Antibody variants against a bacterial acylphosphatase

The starting design was an antibody Fv, a pair of heavy and light variable domains, set against a bacterial acylphosphatase. All structures and outcomes here were computed, not measured, and real binding may differ.

Target: MAVSPVPTLHFHVVGLVQGVWFRGWTRETARALGLVGWVRNMPDGSVAGQAQAPNDSEQGASEQGDTEQGRAALERFRQELQAGPPSARVDLVDAGYIDIPECFDGFTIRY

Starting design: VH: QVQLVQSGAEVKKPGASVKVSCKASGYTFTTNSIHWVRQAPGQGLEWMGYIDPANGHTKYNEKFRGKATMTSDTSASTAYMELSSLRSDDTAVYYCARNSTRVDGFGYWGQGTTVTVSS VL: DIVMTQSPSTLSASVGDRVTITCKASQDISKDLAWYQQKPGKAPKLLISDASTLLSGVPSRFSGSGSGTEFTLTISSLQPDDFATYFCQQDYGDTLTFGQGTKLEIK

Co-folded model of the target and the binder:
């Protein structure tokens, strides 16, 4: 049986975004939206990561409904990245959707 | 199962160098950075920095810049930390560590490598 | 760097006691704090993530609380296996720092 790829928001944030608690803010923002994934500082001074909406419905059989709500949470998260925490200056959010075989199991900071 | 296995104890003279290894298994080595943490005898823990094995990028605690050099060999799934110009106050246990999978914090640790610098 | 200050440095207690260890940050670190247990000759073991999240396999007598600058680790009923040194650690900043440790000794 092939494992279906999971819709994943890949994001890359450019600006004054390191040393300003951007990763911590991102984690808290994602968790508040029920999202899983990861965020890290990149060597070029940017911040990047991936976010997924887990299919954690009580009904279990309504995957299309969960996917639509999950997509809305991911889009809200994408919008929140434009702001960042108070000390940051976000110049660009480059984000898009990819399908990957990995399912994340929490939202964490990577290094 | 994630495992970090470090090289054995070392006894060195002042002025020498030492290279400690940390072999990783149970996961894809390039997906997580390896951190190094120092503990002098009877003392607390000090974060030294990390290496990202995917690209060789390092970040050092300023206290250890110039003293420690962190490298990795992706074909061997092994991270290294070299300490140069050893002094007696470099005597410590050196740990490698990796972040947990589900939550933040160092969930995986090597067994530690004791480096003794005898004057 | 963010300085983490633990108190007390040493704590003597008996099996069955409730104990509390405090960690203070030199600035607001939100909930970006972990607690570790370390026994002699062993690597540290992560007990609590994000100030209050207990790791799988950690006994429920351990709990963490706090946010901002003040955090506590509580052991509700001390067991023989709990005599160890405990460290807090912040991951709010780009430089990770540990508290100096609290040694929990049998009375």
């Amino acid at each position: 049986m092939a494992v279906s790829p999971v819709p994943t928001l890949h994001f890359h944030v450019v600006g004054l975004v390191q040393g300003v608690w951007f990763r911590g803010w991102t984690r808290e923002t994602a968790r508040a939206l029920g999202l899983v994934g990861w965020v890290r500082n990149m060597p070029d001074g940017s911040v990047a990561g991936q976010a997924q909406a887990p299919n954690d419905s009580e009904q279990g059989a309504s995957e299309q409904g969960d996917t639509e709500q999950g997509r809305a949470a991911l889009e809200r998260f994408r919008q929140e990245l434009q702001a960042g925490p108070p000390s940051a200056r976000v110049d660009l959010v480059d984000a898009g959707y990819i399908d990957i075989p990995e399912c994340f199991d929490g939202f964490t900071i990577r290094y | 199962q994630v495992q970090l296995v470090q090289s054995g104890a070392e006894v060195k003279k002042p002025g020498a160098s030492v290279k400690v290894s940390c072999k990783a298994s149970g996961y894809t080595f390039t997906t997580n950075s390896i951190h190094w943490v120092r503990q002098a005898p009877g003392q607390g823990l000090e974060w030294m920095g990390y290496i990202d094995p995917a690209n060789g990028h390092t970040k050092y605690n300023e206290k250890f810049r110039g003293k420690a050099t962190m490298t990795s060999d992706t074909s061997a799934s092994t991270a290294y930390m070299e300490l140069s110009s050893l002094r007696s106050d470099d005597t410590a246990v050196y740990y490698c560590a990796r972040n947990s999978t589900r939550v933040d914090g160092f969930g995986y640790w090597g067994q530690g490598t004791t480096v003794t610098v005898s004057s | 760097d963010i300085v983490m200050t633990q108190s007390p440095s040493t704590l003597s207690a008996s099996v069955g006691d409730r104990v509390t260890i405090t960690c203070k940050a030199s600035q607001d670190i939100s909930k970006d704090l972990a607690w570790y247990q370390q026994k002699p000759g062993k690597a540290p073991k992560l007990l609590i993530s994000d100030a209050s999240t207990l790791l799988s396999g950690v006994p429920s007598r351990f709990s963490g609380s706090g946010s901002g600058t003040e955090f506590t680790l509580t052991i509700s009923s001390l067991q023989p296996d709990d005599f160890a040194t405990y460290f807090c650690q912040q991951d709010y900043g780009d430089t990770l720092t540990f508290g100096q440790g609290t040694k929990l000794e049998i009375k």

Residues are numbered sequentially along each chain. The heavy chain surrounded target Tyr111 with Ser33, His35, Tyr50 and Asn99. Heavy Asp52 paired with target Arg40, and heavy Asp104 with target Arg27 and Arg31. The light chain met target Trp21 through Ser30, Asp32 and Tyr92, while light Asp32, Asp50 and Asp94 formed further salt bridges to target arginines. Each round altered the working design, meaning the best variant up to that point.

Round 1. Heavy S33D and D104P were made together. The serine had touched target Tyr111 and hydrogen-bonded to its backbone; the aspartate had held target Arg27, Arg31, Thr108 and the Ile109 backbone. In two words, the predicted result was far worse. No reliable pose emerged. Lost salt bridges or a loop constrained by proline could have been responsible, but the swaps were not separated.

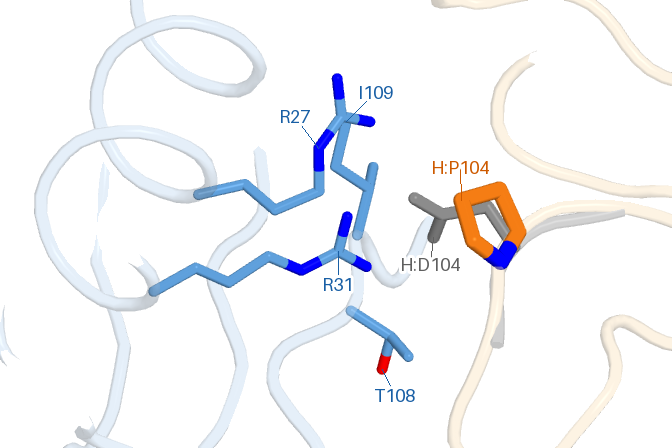
Heavy D104P laid onto the earlier pose, with the old side chain gray, the new one orange, and target Arg27, Arg31, Thr108 and Ile109 blue. Throughout, dashed lines are the polar contacts of just the one model drawn; some don't hold up in repeat predictions, and the text doesn't count them.

Round 2. Light S30Y enlarged a CDR-L1 residue lying against target Trp21. Think of this swap as a predicted upgrade to binding; it entered the working design. Tyrosine kept the contact, probably offering the indole a broader surface. Light Lys31 gained a salt bridge to target Glu28, and at target Asp105 a hydrogen bond from heavy Thr101 replaced the salt bridge from heavy Arg102.

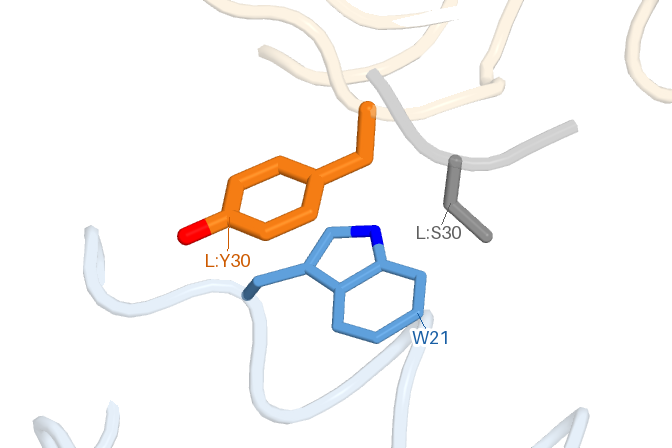
Light S30Y beside target Trp21.

Round 3. Heavy D104F replaced the CDR-H3 aspartate, which at this stage contacted target Arg27, Thr108 and the Ile109 backbone. Note that the swap was expected to weaken the complex greatly. The binder could not be placed with confidence. Phenylalanine can neither form a salt bridge nor match a carboxylate's hydrogen bonds, which probably mattered here.

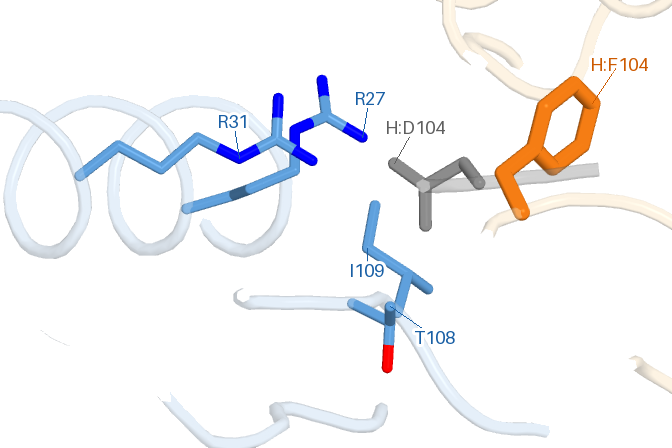
Heavy D104F with target Arg27, Arg31, Thr108 and Ile109.

Round 4. Heavy S33I and Y50K changed two neighbours of target Tyr111: the serine bonded to its backbone and the CDR-H2 tyrosine resting against it. With these swaps, the binder was predicted to rank far below the working design. Its placement was uncertain. Losing a small hydrogen-bonding group and trading a ring for a charge could each have disturbed this site.

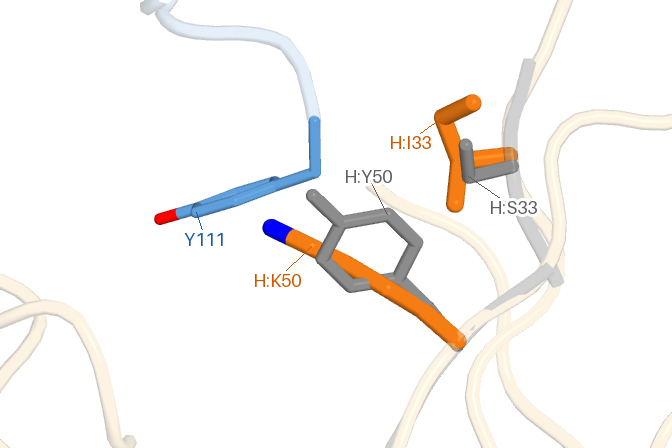
Heavy Y50K and S33I laid onto the earlier pose near target Tyr111.

Round 5. Heavy H35M and Y50K replaced two rings that had lain against target Tyr111. The quick reading was that the pair seemed to hurt predicted binding badly. No dependable pose resulted. Flexible chains may have enclosed the target tyrosine less well than rings did.

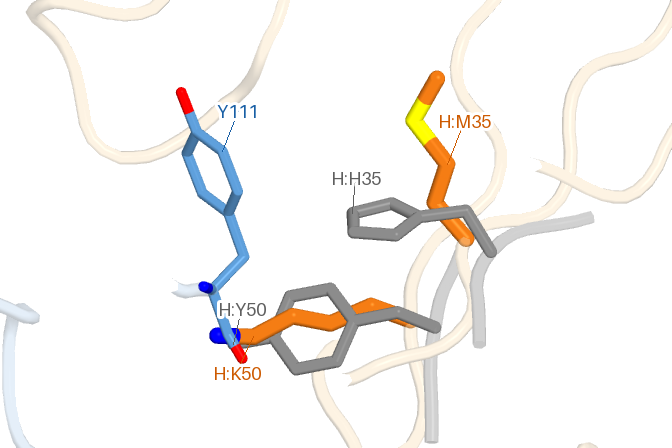
Heavy Y50K and H35M around target Tyr111.

Round 6. Heavy Y50I and T101S altered a contact with target Tyr111 and a hydrogen bond to target Asp105, respectively. Under these swaps, the interface was expected to become far weaker, and its geometry was left in doubt. Perhaps hydrophobicity alone could not replace the ring, although the threonine swap may have contributed.

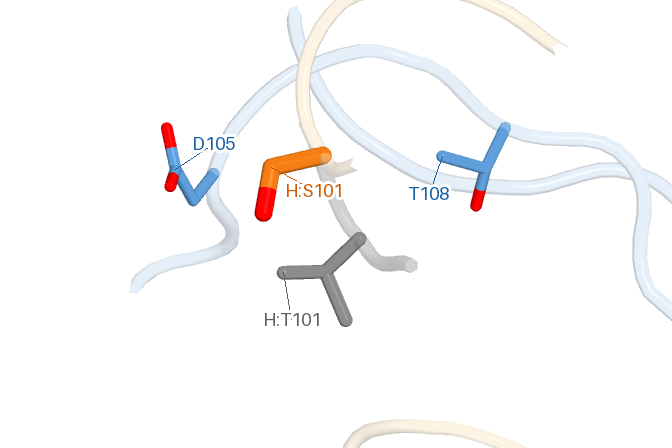
Heavy T101S with target Asp105 and Thr108.

Round 7. Heavy Y50V and R102N shortened side chains touching target Tyr111 and Asp105, respectively. Summed up briefly, the prediction was much worse, with no trustworthy pose. Every variant lacking heavy Tyr50 had fared badly, suggesting that its ring mattered, but each had carried a second swap.

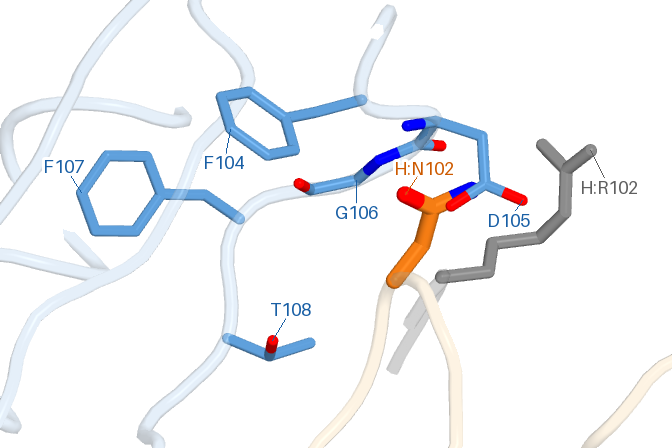
Heavy R102N laid onto the earlier pose beside target Phe104 through Thr108.

Round 8. Light D32F replaced an aspartate that hydrogen-bonded to target Trp21 and paired with target Arg27. This amounted to a large downgrade in predicted binding. Phenylalanine lay against target Trp21, Gly24 and Arg27, and other salt bridges formed nearby. These gains apparently could not make up for the two polar links.

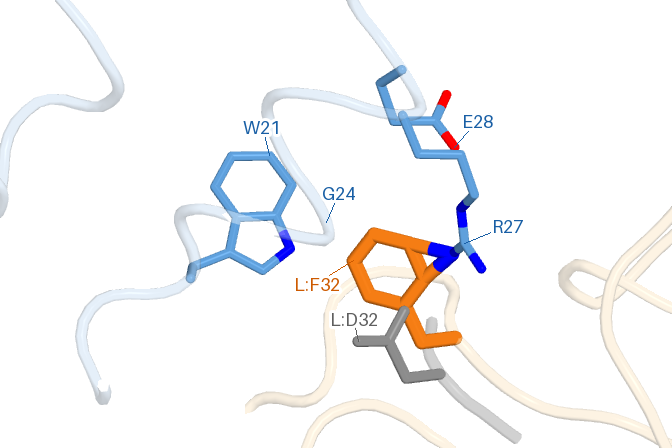
Light D32F among target Trp21, Gly24, Arg27 and Glu28.

Round 9. Heavy R102K came with light D91L in CDR-L3. The arginine had rested on target Asp105, while the aspartate only grazed target Tyr111. The pair was expected to strengthen the complex, and both swaps were carried forward. The new side chains made much the same contacts, which left the gain unexplained.

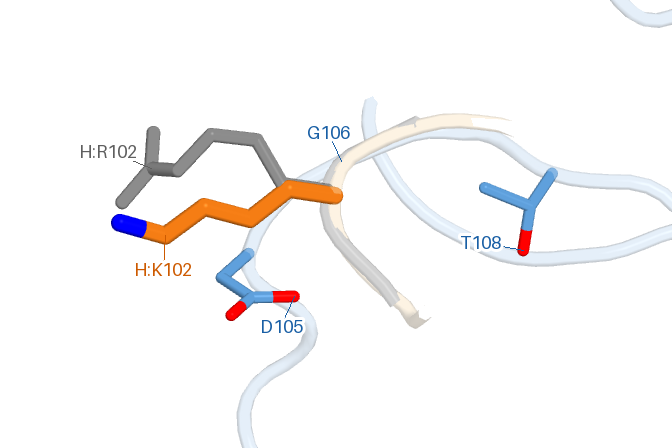
Heavy R102K with target Asp105, Gly106 and Thr108.

Round 10. Heavy K102R restored arginine where lysine touched target Asp105. With this swap, the binder was predicted to rank alongside the working design, so lysine stayed. Arginine kept the contact and added a backbone hydrogen bond. The tie pointed to light D91L as the source of the previous gain, perhaps because leucine avoided the cost of partly burying a charge.

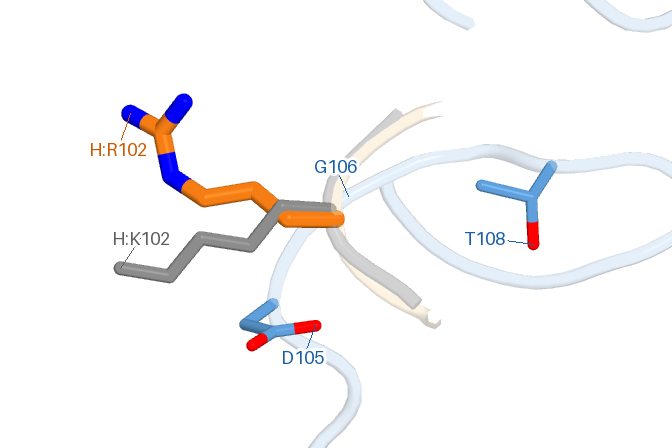
Heavy K102R with target Asp105, Gly106 and Thr108.

Round 11. Heavy N99E changed a CDR-H3 residue lying against target Tyr111. On a quick pass, the swap seemed neutral for predicted binding, and it was not kept. Glutamate added a hydrogen bond to that tyrosine's backbone, but light-chain contacts with target Arg23, Arg27 and Glu28 were lost, possibly cancelling the benefit.

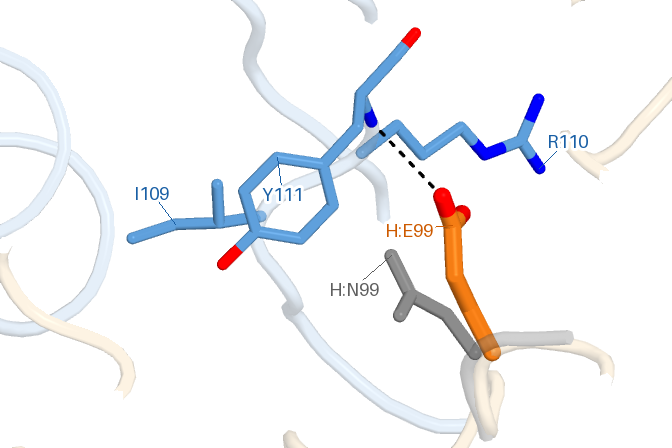
Heavy N99E beside target Ile109, Arg110 and Tyr111.

Round 12. Heavy S100M and V103Q changed residues that only brushed target Thr108 and, for the valine, target Arg31. Under these swaps, the modelled interface became neither clearly stronger nor weaker, and the working design stood. Both new side chains remained peripheral, which probably explained the tolerance.

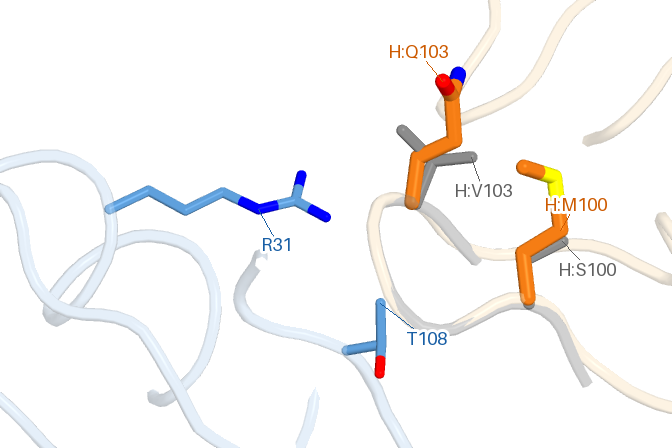
Heavy V103Q and S100M near target Arg31 and Thr108.

Round 13. Heavy N32L replaced a CDR-H1 asparagine that scarcely reached target Arg110. In a word, the prediction was better, and the swap joined the working design. Leucine settled against that arginine, plausibly using the nonpolar stretch that leads to its charged tip.

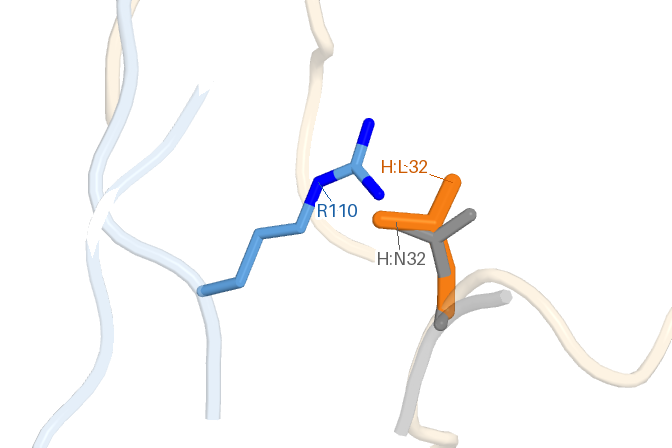
Heavy N32L beside target Arg110.

Round 14. Light K31Y and D32V replaced the lysine paired with target Glu28 and the aspartate linked to target Trp21 and Arg27. Think of the pair as a downgrade to predicted binding. Tyrosine hydrogen-bonded to target Glu28 and valine touched target Trp21, but both salt bridges were gone. Their loss was a likely cause, though neither swap was tested alone.

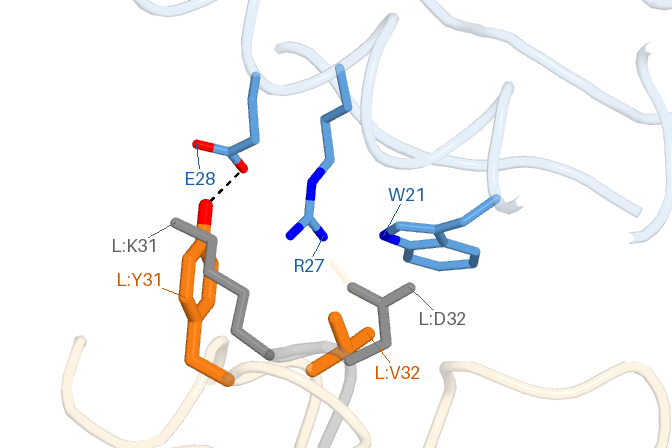
Light K31Y and D32V with target Trp21, Arg27 and Glu28.

Round 15. Heavy D104N was combined with light Y92V. The aspartate had engaged target Arg27, Arg31, Thr108 and Ile109; the tyrosine had touched target Trp21 and hydrogen-bonded with target Gly19 and Arg23. Note that the pair was expected to weaken the complex severely. No credible pose was obtained. Asparagine preserved the aspartate's shape without its charge, but the missing ring could also have been responsible.

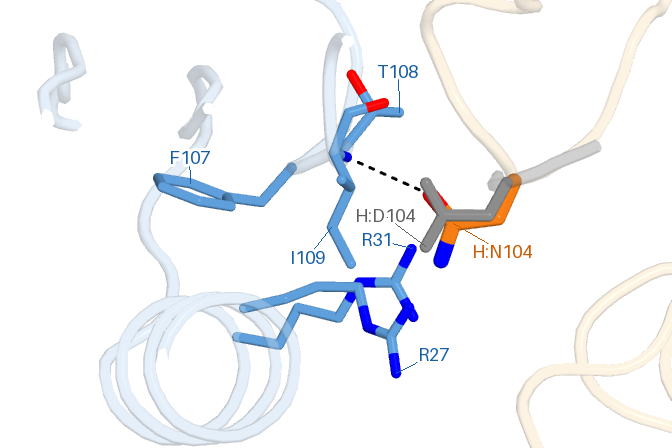
Heavy D104N with target Arg27, Arg31, Phe107, Thr108 and Ile109.

Round 16. Heavy D104T alone replaced the same aspartate, with its two salt bridges and its bond to the target Ile109 backbone. With this swap, the binder was predicted to rank far below the working design. Threonine made only glancing contact with target Arg27, Arg31 and Tyr111, and heavy Leu32 and Asn99 lost their packing. A small polar group apparently could not stand in for the carboxylate.

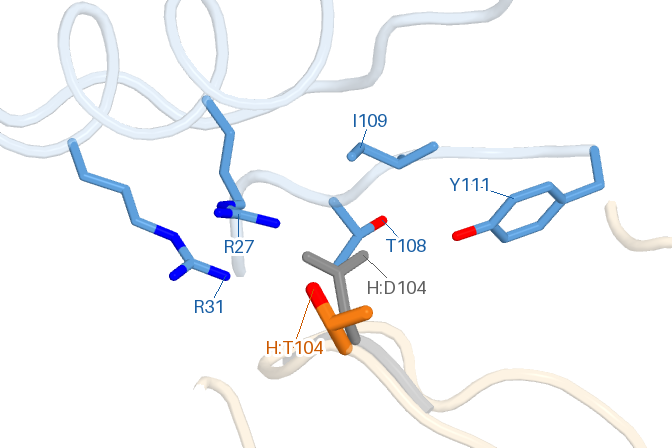
Heavy D104T with target Arg27, Arg31, Thr108, Ile109 and Tyr111.

The best design overall came from round 13 and carried light S30Y and D91L with heavy N32L and R102K. It was predicted to bind far better than the start, in a confidently modelled pose.

Final design: VH: QVQLVQSGAEVKKPGASVKVSCKASGYTFTTLSIHWVRQAPGQGLEWMGYIDPANGHTKYNEKFRGKATMTSDTSASTAYMELSSLRSDDTAVYYCARNSTKVDGFGYWGQGTTVTVSS VL: DIVMTQSPSTLSASVGDRVTITCKASQDIYKDLAWYQQKPGKAPKLLISDASTLLSGVPSRFSGSGSGTEFTLTISSLQPDDFATYFCQQLYGDTLTFGQGTKLEIK

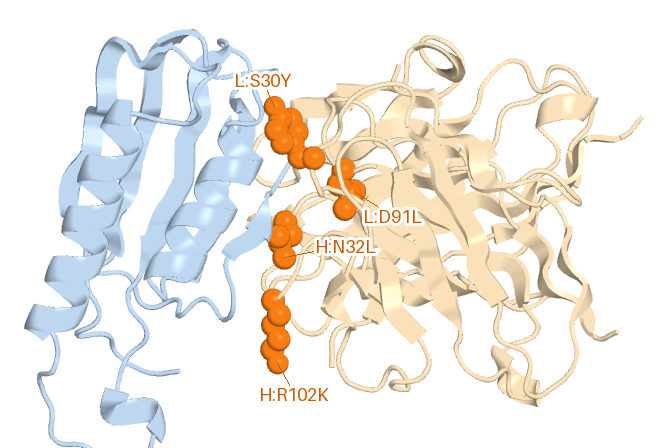
The final complex, with the target pale blue, the binder pale orange and the side chains that differ from the start as orange spheres.

Against this target, the predictions favored carboxylates facing the helical arginines. The clearest cases were heavy Asp104, paired with target Arg27 and Arg31, and light Asp32, linking target Arg27 and Trp21. Around target Tyr111, they favored keeping a small hydrogen-bonding residue at heavy 33 and rings at heavy 35 and 50, although that evidence came entirely from paired swaps. The same caution applied to keeping light Lys31 and Tyr92.

Predicted gains came from an aromatic side chain at light 30 against target Trp21, leucine at heavy 32 against target Arg110, and probably leucine in place of aspartate at light 91. Heavy 102 accepted lysine or arginine, and heavy 99, 100 and 103 tolerated the swaps tried. The changes to avoid were those that traded the central salt bridges for uncharged side chains or stripped the rings from around target Tyr111.